Mutating a minibinder against a Gordonia soli helicase

The target is a Gordonia soli helicase, possibly just one domain of it: MRELEARATEAALAGKRVAWFAPTLEIAARSLDEILDHLRASQVVRIRRSTSPRVEVIGGGSIAFASTRNPDAERGRSYDVACIDRADLIDEGRKRSIRFTVMAGEVHERRVAA

The starting binder has 80 residues: MLIALYKRLAKLYAESDLSEEEARLMSRVLSSKKFREAVRSGSEAGDRLLEALFRLLTEDDEDYKEKIMAKIEEEARKID

Computed backbone of the complex, before any changes:
Amino acid sequence: MRELEARATEAALAGKRVAWFAPTLEIAARSLDEILDHLRASQVVRIRRSTSPRVEVIGGGSIAFASTRNPDAERGRSYDVACIDRADLIDEGRKRSIRFTVMAGEVHERRVAA
Amino acid sequence: MLIALYKRLAKLYAESDLSEEEARLMSRVLSSKKFREAVRSGSEAGDRLLEALFRLLTEDDEDYKEKIMAKIEEEARKID
């Protein structure tokens, strides 16, 4: 399986709206920096780190960063792709809630590294 | 391509809401012949400086911008 960051950045560079879920906002913030490592600085249009954290890239795509503990914060937003990091730390009910907040599309998950 | 990257950086600069200090630093680096030569030659220092400039123009967090400003100063000294 390709690296989850590579999947997210490829989708965003293709113009898609990507949602990246992590167990906490602190982990999500670190994931934002890891995502930046998978992009050339010239491919990035905007970096927002506070309210509604996200990276916007050339071509209209973006990667939004959210906590699985408060998925309702993404209510009213639609995404083409969802990436769920550390999916094995999230119970199935919460994963179902996250899937319901994402527009019908692709969902990719990663377990804590073996 | 240097021309394409330079034009995109200039467009980001024109669209950015920079402080006076940030704008002065950007102007100094962008007017530097040594900067253009470093980027054109593909030097590692030129690449690091170019990336830092893009980061400054795209970042919204003031604490990160302060770190990026320090990085730009450091990298600019390496090519002077």
């Amino acid at each position: 399986m390709r690296e989850l960051e590579a999947r997210a950045t490829e989708a965003a560079l293709a113009g898609k709206r990507v949602a990246w879920f992590a167990p906490t906002l602190e982990i999500a913030a670190r994931s934002l920096d890891e995502i930046l490592d998978h992009l050339r600085a010239s491919q990035v249009v905007r970096i927002r780190r506070s309210t509604s954290p996200r990276v916007e890239v050339i071509g209209g795509g973006s990667i939004a960063f959210a906590s699985t503990r408060n998925p309702d914060a993404e209510r009213g937003r639609s995404y083409d792709v969802a990436c769920i990091d550390r999916a094995d730390l999230i119970d199935e009910g919460r994963k179902r809630s996250i899937r319901f907040t994402v527009m019908a599309g692709e969902v990719h998950e990663r377990r804590v590294a073996a | 391509m240097l021309i394409a990257l330079y034009k995109r950086l200039a467009k980001l600069y024109a669209e950015s809401d920079l402080s006076e200090e940030e704008a002065r630093l950007m102007s100094r680096v962008l007017s530097s012949k040594k900067f253009r030569e470093a980027v054109r030659s593909g030097s590692e220092a030129g690449d690091r400086l170019l990336e830092a400039l893009f980061r400054l123009l795209t970042e919204d967090d003031e604490d990160y911008k302060e770190k990026i400003m320090a990085k730009i100063e450091e990298e600019a000294r390496k090519i002077d």

The site runs from a helical patch of the target, including L36, A41 and S42, through V44 and into a strand spanning V45 to R48. It offers small and nonpolar side chains, backbone groups for hydrogen bonding, and the arginines R40, R46, R48 and R49. The binder meets it mainly with helix 1, helix 4 and the loop leading into helix 5.

All structures and binding effects here are computed, not measured. Each round mutates the template, the best design so far, and is judged against it.

Round 1. The binder's loop residue E59 lies against target R49 and forms a salt bridge with it. Would E59→S leave the binder holding the target any differently from the template?

Result: Yes, far more weakly in the prediction. The variant cannot be placed reliably on the target. Serine is short and neutral, so losing the charge pair with R49 is the likely cause.

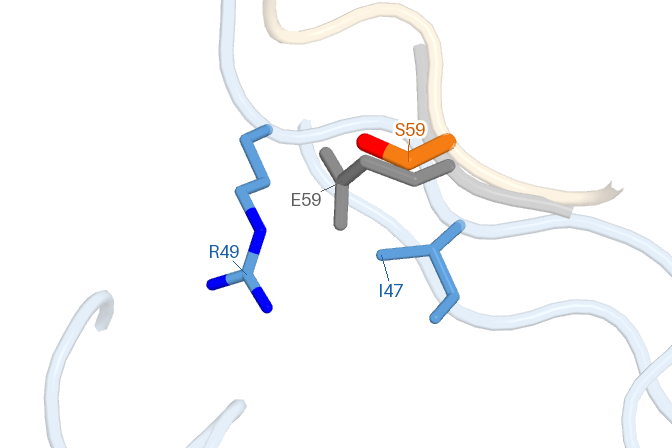
E59→S overlaid on the template's pose near target I47 and R49, with the old side chain gray, the new one orange and target residues blue. Only one of the repeated predictions is pictured each time, with dashes for its possible hydrogen bonds; the text counts only contacts that most of the models share.

Round 2. Binder F54, in helix 4, rests on target A41 and S42, while binder Y64, in helix 5, touches target R49. Does F54→L/Y64→R compromise recognition of the target?

Result: Yes, predicted recognition is badly compromised, and no convincing complex emerges. Leucine may cover the patch less well than a ring, and arginine may repel R49, but the effects cannot be separated.

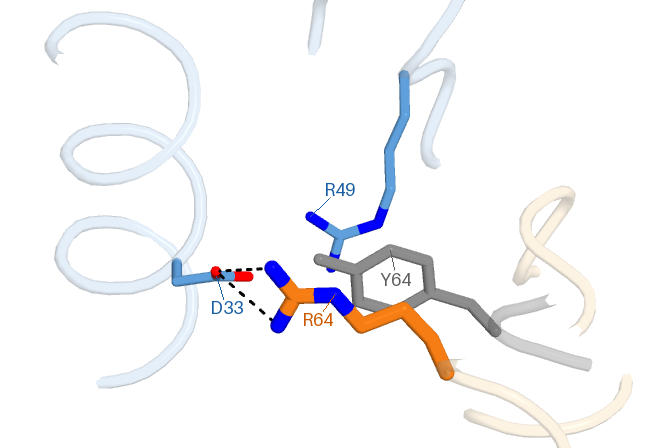
Y64→R beside target D33 and R49.

Round 3. Binder R55, in helix 4, leans on target L36 and A41, and binder E59 pairs with target R49. Does binding survive R55→W/E59→D intact?

Result: No, modelled binding weakens sharply, leaving the pose uncertain. Aspartate keeps the charge but may fall short of R49, and tryptophan may be too bulky to replace a flexible arginine.

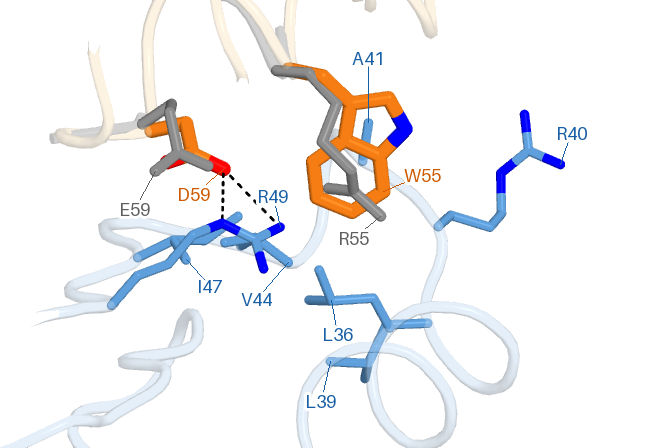
R55→W/E59→D among target L36, A41, I47 and R49.

Round 4. The ring of binder F54 covers the small target residues A41 and S42. What happens to binding if we go with F54→Y?

Result: Binding is predicted to weaken, with no dependable pose to inspect. Tyrosine adds only a hydroxyl, which suggests that a polar group at the ring's tip is poorly accommodated.

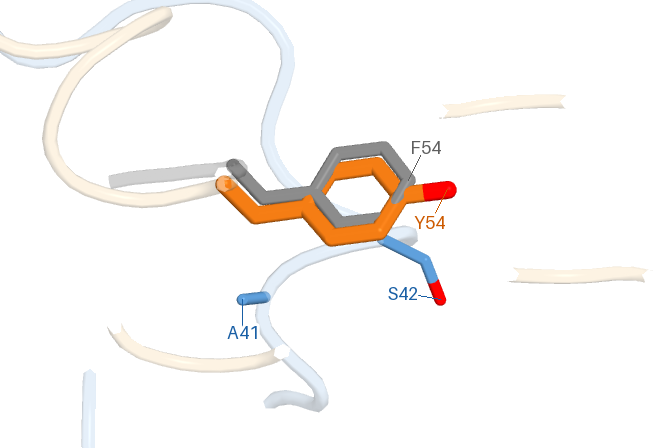
F54→Y beside target A41 and S42.

Round 5. The binder's loop residue D60 makes a backbone-to-backbone hydrogen bond with target I47, touches R48 and bonds to the backbone of R49, the arginine that binder Y64 also contacts. Would D60→Y/Y64→Q make the design bind any differently?

Result: Yes, it is expected to bind much more weakly, and its placement is unresolved. Removing an acid beside the target's arginines could be costly, as could taking the ring away from R49.

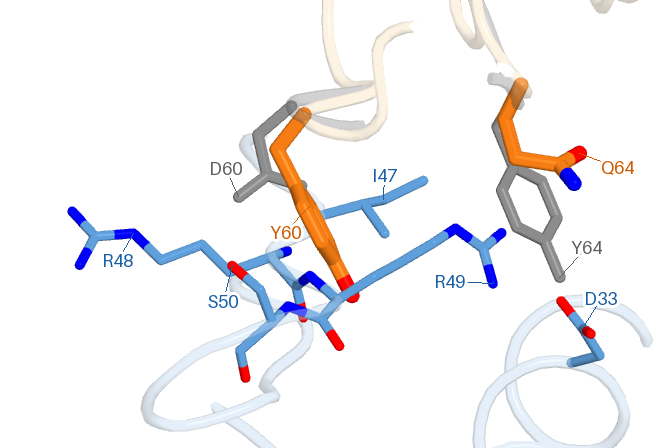
D60→Y/Y64→Q overlaid on the template's pose near target I47, R48 and R49.

Round 6. Binder F54 contacts target A41 and S42 with a side chain that has no polar group. Does F54→W compromise recognition?

Result: No, computed recognition is essentially unaffected. Tryptophan keeps that packing and hydrogen-bonds to the backbone of target A41 and V44, while binder E51 gains a bond to the A41 backbone. A larger ring apparently fits, but the new bonds bring no clear benefit, and the template keeps F54.

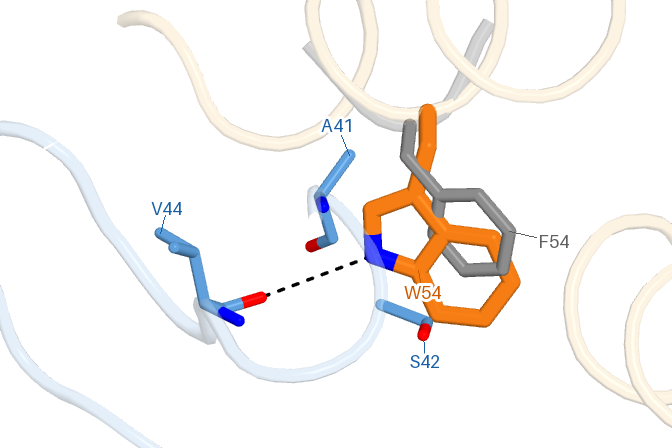
F54→W beside target A41, S42 and V44.

Round 7. Binder E51, in helix 4, sits against target A41. Does binding survive E51→D intact?

Result: Yes, predicted binding is about the same. Aspartate still touches A41, so this contact seems not to need glutamate's length. The template keeps E51.

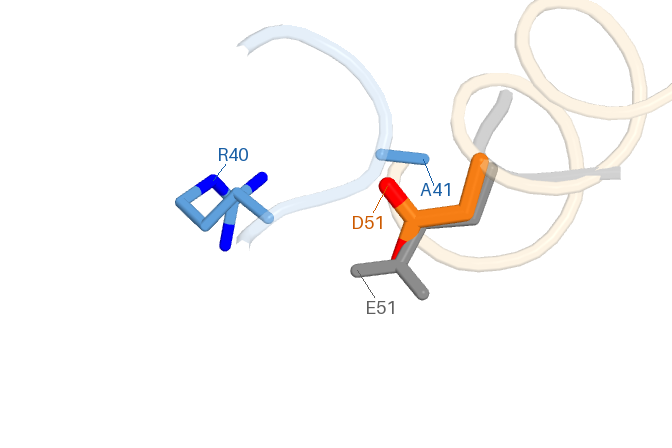
E51→D beside target R40 and A41.

Round 8. In helix 1, binder R8 touches target S42 and hydrogen-bonds to the backbone of S42 and V44, while binder L12 only grazes target V45. What happens to binding with R8→F/L12→Y?

Result: Modelled binding gets weaker, and the new contacts cannot be read with confidence. Phenylalanine cannot supply arginine's hydrogen bonds, which may explain the loss, though crowding by the tyrosine is also possible.

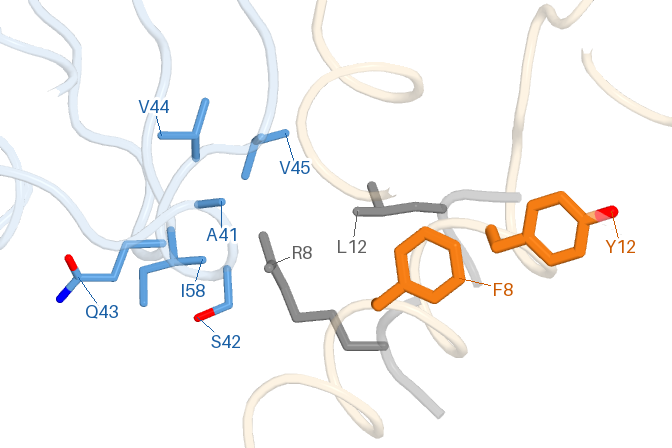
R8→F/L12→Y overlaid on the template's pose near target S42, V44 and V45.

Round 9. Binder F54 and R55 together cover target L36, A41 and S42. Would F54→L/R55→G leave the design binding any differently?

Result: Yes, far more weakly by prediction, with no settled pose. Both mutations remove packing surface, and glycine may also loosen helix 4. Neither can be blamed alone.

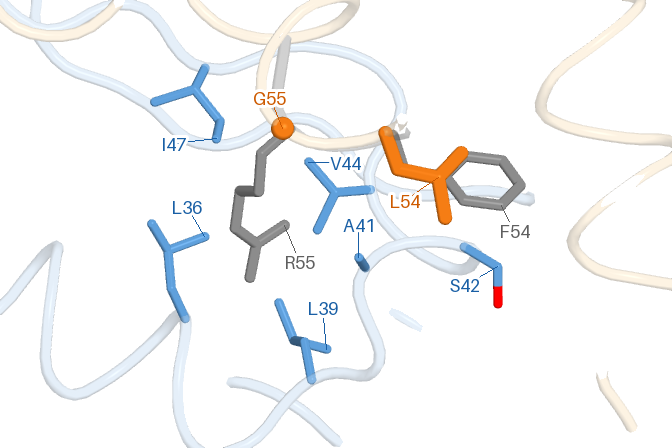
F54→L/R55→G overlaid on the template's pose near target L36, A41 and S42.

Round 10. Binder L5, in helix 1, just brushes target S42, and binder D60 lies along target I47, R48 and R49. Does L5→E/D60→E compromise recognition of the target?

Result: No, predicted recognition improves, and both mutations enter the template. E5 forms a salt bridge with target R40 and both touches and hydrogen-bonds to S42. E60 keeps the backbone bond with target I47, gives up the one to R49, and forms salt bridges with R46 and R48. Nearby, binder E59 gains contact with target I47, while binder D61 leaves target R49. Better charge pairing is the likely reason, though either glutamate could be responsible.

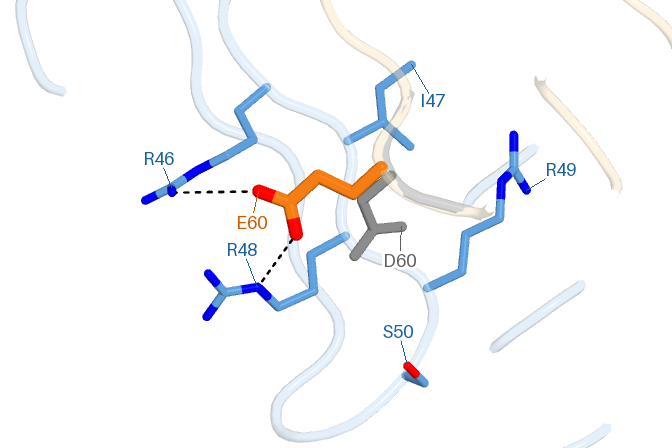
D60→E beside target R46, I47, R48 and R49.

Round 11. Binder R8 now rests against target I58. Binder T58, at the end of helix 4, touches target V44 and V45 and shares a backbone hydrogen bond with I47. Does binding survive R8→Y/T58→Y intact?

Result: No, computed binding weakens greatly, and no reliable arrangement is found. A ring at binder position 58 may force the backbones apart, although losing R8 could also contribute.

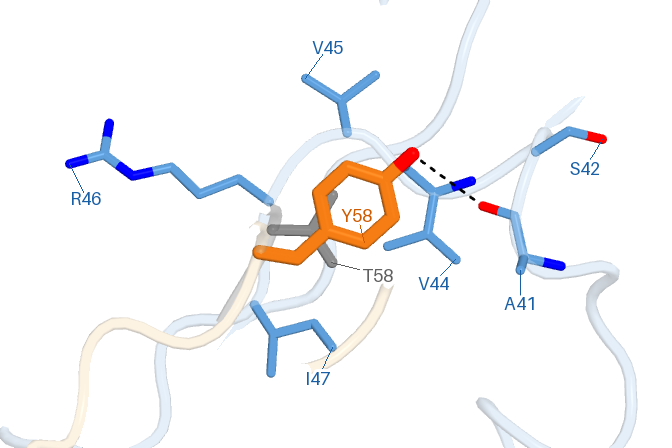
T58→Y beside target V44, V45, R46 and I47.

Round 12. Binder E5 pairs with target R40, and binder E60 with target R46 and R48. What happens to binding if we go with E5→Q/E60→T?

Result: Binding is predicted to get weaker. Q5 still touches target S42 but no longer hydrogen-bonds to it, and T60 touches target R46 and bonds to the I47 backbone. The salt bridges vanish at both positions, which points to charge as important without showing where it matters more.

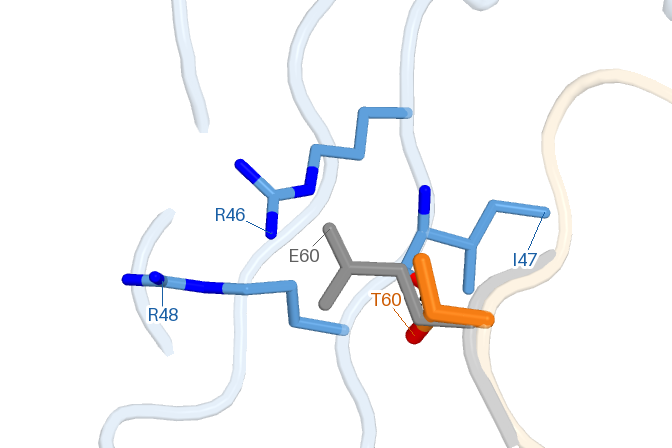
E60→T beside target R46, I47 and R48.

Round 13. Binder T58 sits against target V44 and V45, right where the binder's backbone bonds to target I47. Would T58→A leave the design binding any differently from the template?

Result: Yes, more strongly in the prediction, and A58 is carried forward. Alanine keeps the backbone bond and now nestles against target V44, R46 and I47, while binder D47 gains a salt bridge with target R40. The smaller side chain probably fits the strand more closely, and alanine's preference for helices may help.

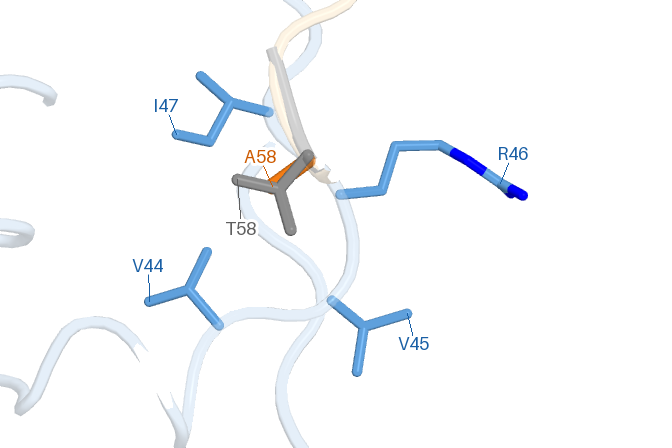
T58→A beside target V44, V45, R46 and I47.

Round 14. Binder E60 lies against target R46 and R48, forming salt bridges with them while its backbone bonds to I47. Does E60→L compromise recognition?

Result: Yes, modelled recognition suffers severely, and the binder has no trustworthy placement. Leucine offers bulk but no charge, so this lone mutation suggests that these arginines need an acidic partner.

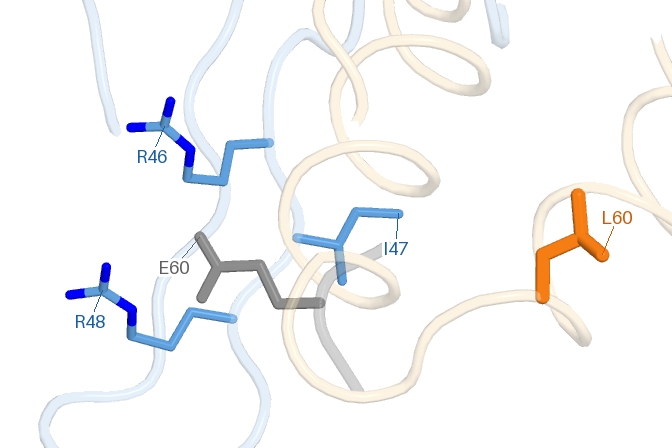
E60→L overlaid on the template's pose near target R46, I47 and R48.

Round 15. Binder F54 still lies over target A41 and S42. Does binding survive F54→M intact?

Result: No, it is expected to weaken greatly. Methionine touches the same residues, and binder A58 loses contact with target R46, a small change that hardly explains so large a drop. A rigid, flat ring may support this patch in a way a flexible chain cannot.

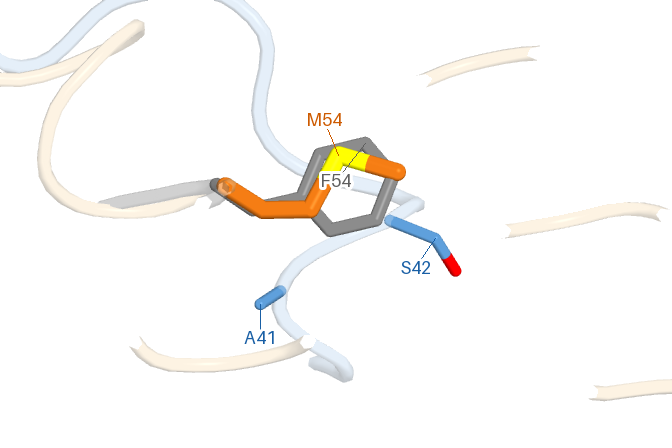
F54→M beside target A41 and S42.

Round 16. Binder R55 contacts target L36 and A41, and binder E60 pairs with target R46 and R48. What happens to binding with R55→S/E60→Y?

Result: Predicted binding gets much weaker, with no clear docking position. Losing the acid at position 60 could be enough, as round 14 suggests, and serine may also be too short for the packing at 55.

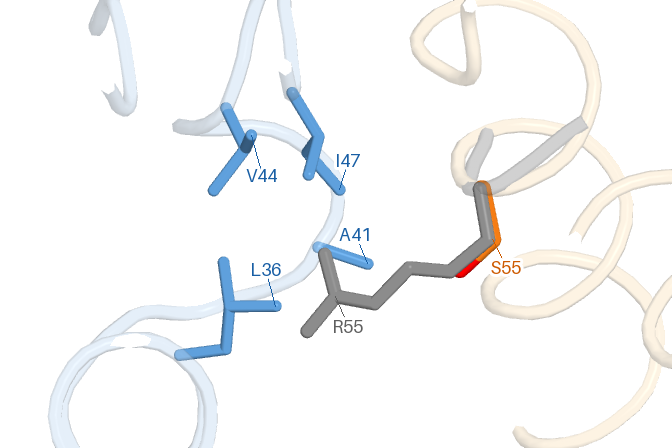
R55→S overlaid on the template's pose near target L36, A41, V44 and I47.

Round 17. In helix 4, binder D47 forms a salt bridge with target R40, and binder R55 leans on target L36 and A41. Would D47→Q/R55→L make the design bind any differently?

Result: No, essentially no differently as computed, so the template stays. Q47 makes no lasting target contact, and L55 touches only A41. The lost bridge seems dispensable, perhaps because binder E5 also serves R40, and position 55 may supply packing more than charge. Offsetting effects remain possible.

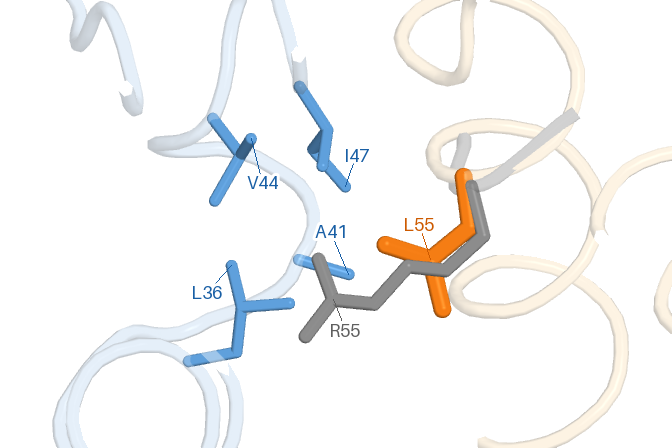
R55→L beside target L36, A41, V44 and I47.

Round 18. Binder V29 and S31 lie in helix 2, and neither keeps any regular contact with the target. Does V29→A/S31→G compromise recognition?

Result: No, predicted recognition improves, and both mutations join the template. Neither new residue engages the target, so contacts do not explain the gain. An indirect effect on how the binder's helices settle is one possibility.

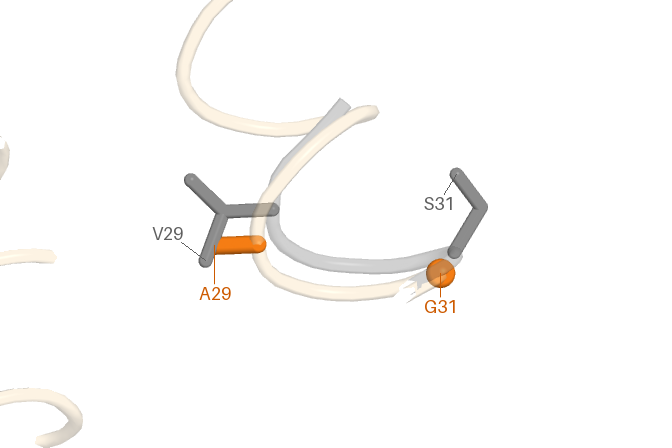
V29→A/S31→G, with no target residue close enough to be drawn.

The best design overall carries L5→E/V29→A/S31→G/T58→A/D60→E. It has a confidently modelled interface and is predicted to bind far better than the starting binder.

Its sequence is: MLIAEYKRLAKLYAESDLSEEEARLMSRALGSKKFREAVRSGSEAGDRLLEALFRLLAEEDEDYKEKIMAKIEEEARKID

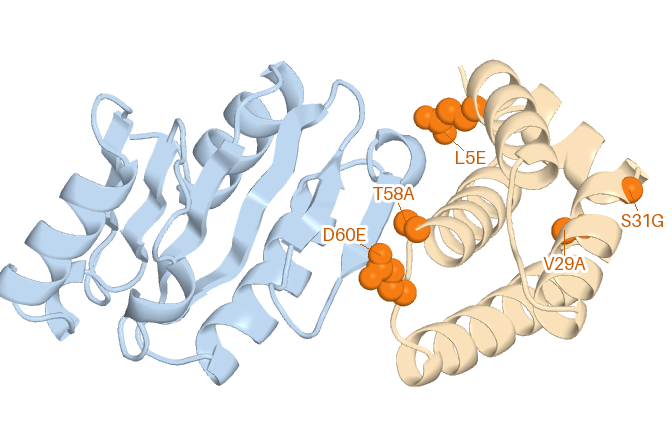
The whole final complex, with the target pale blue, the binder pale orange and side chains that differ from the start as orange spheres.

Against this target, the predictions favor acids that reach its arginines: binder E60 for target R46 and R48, binder E59 for target R49, and binder E5 for target R40. Single mutations support the glutamates at 59 and 60, whereas position 5 changes only alongside 60. At the target's strand, the predictions favor a small alanine at binder position 58, with the backbones of 58 and 60 hydrogen-bonded to target I47.

Over target A41 and S42, they favor phenylalanine or tryptophan at binder position 54. Binder R8, bonded to the backbone of target S42, and binder Y64, against target R49, look worth keeping, though neither is tested alone. There is more freedom elsewhere in the binder: position 51 accepts either acid, and glutamine at 47 is tolerated together with leucine at 55. Away from the interface, A29 and G31 are favored as a pair.

The changes to avoid, as predicted, are removing the binder's negative charge at 59 or 60 and placing methionine or tyrosine at 54. Leucine at 54, aromatic rings at 8 or 58, and very small or very bulky residues at 55 also fare poorly, although that evidence comes only from combined mutations.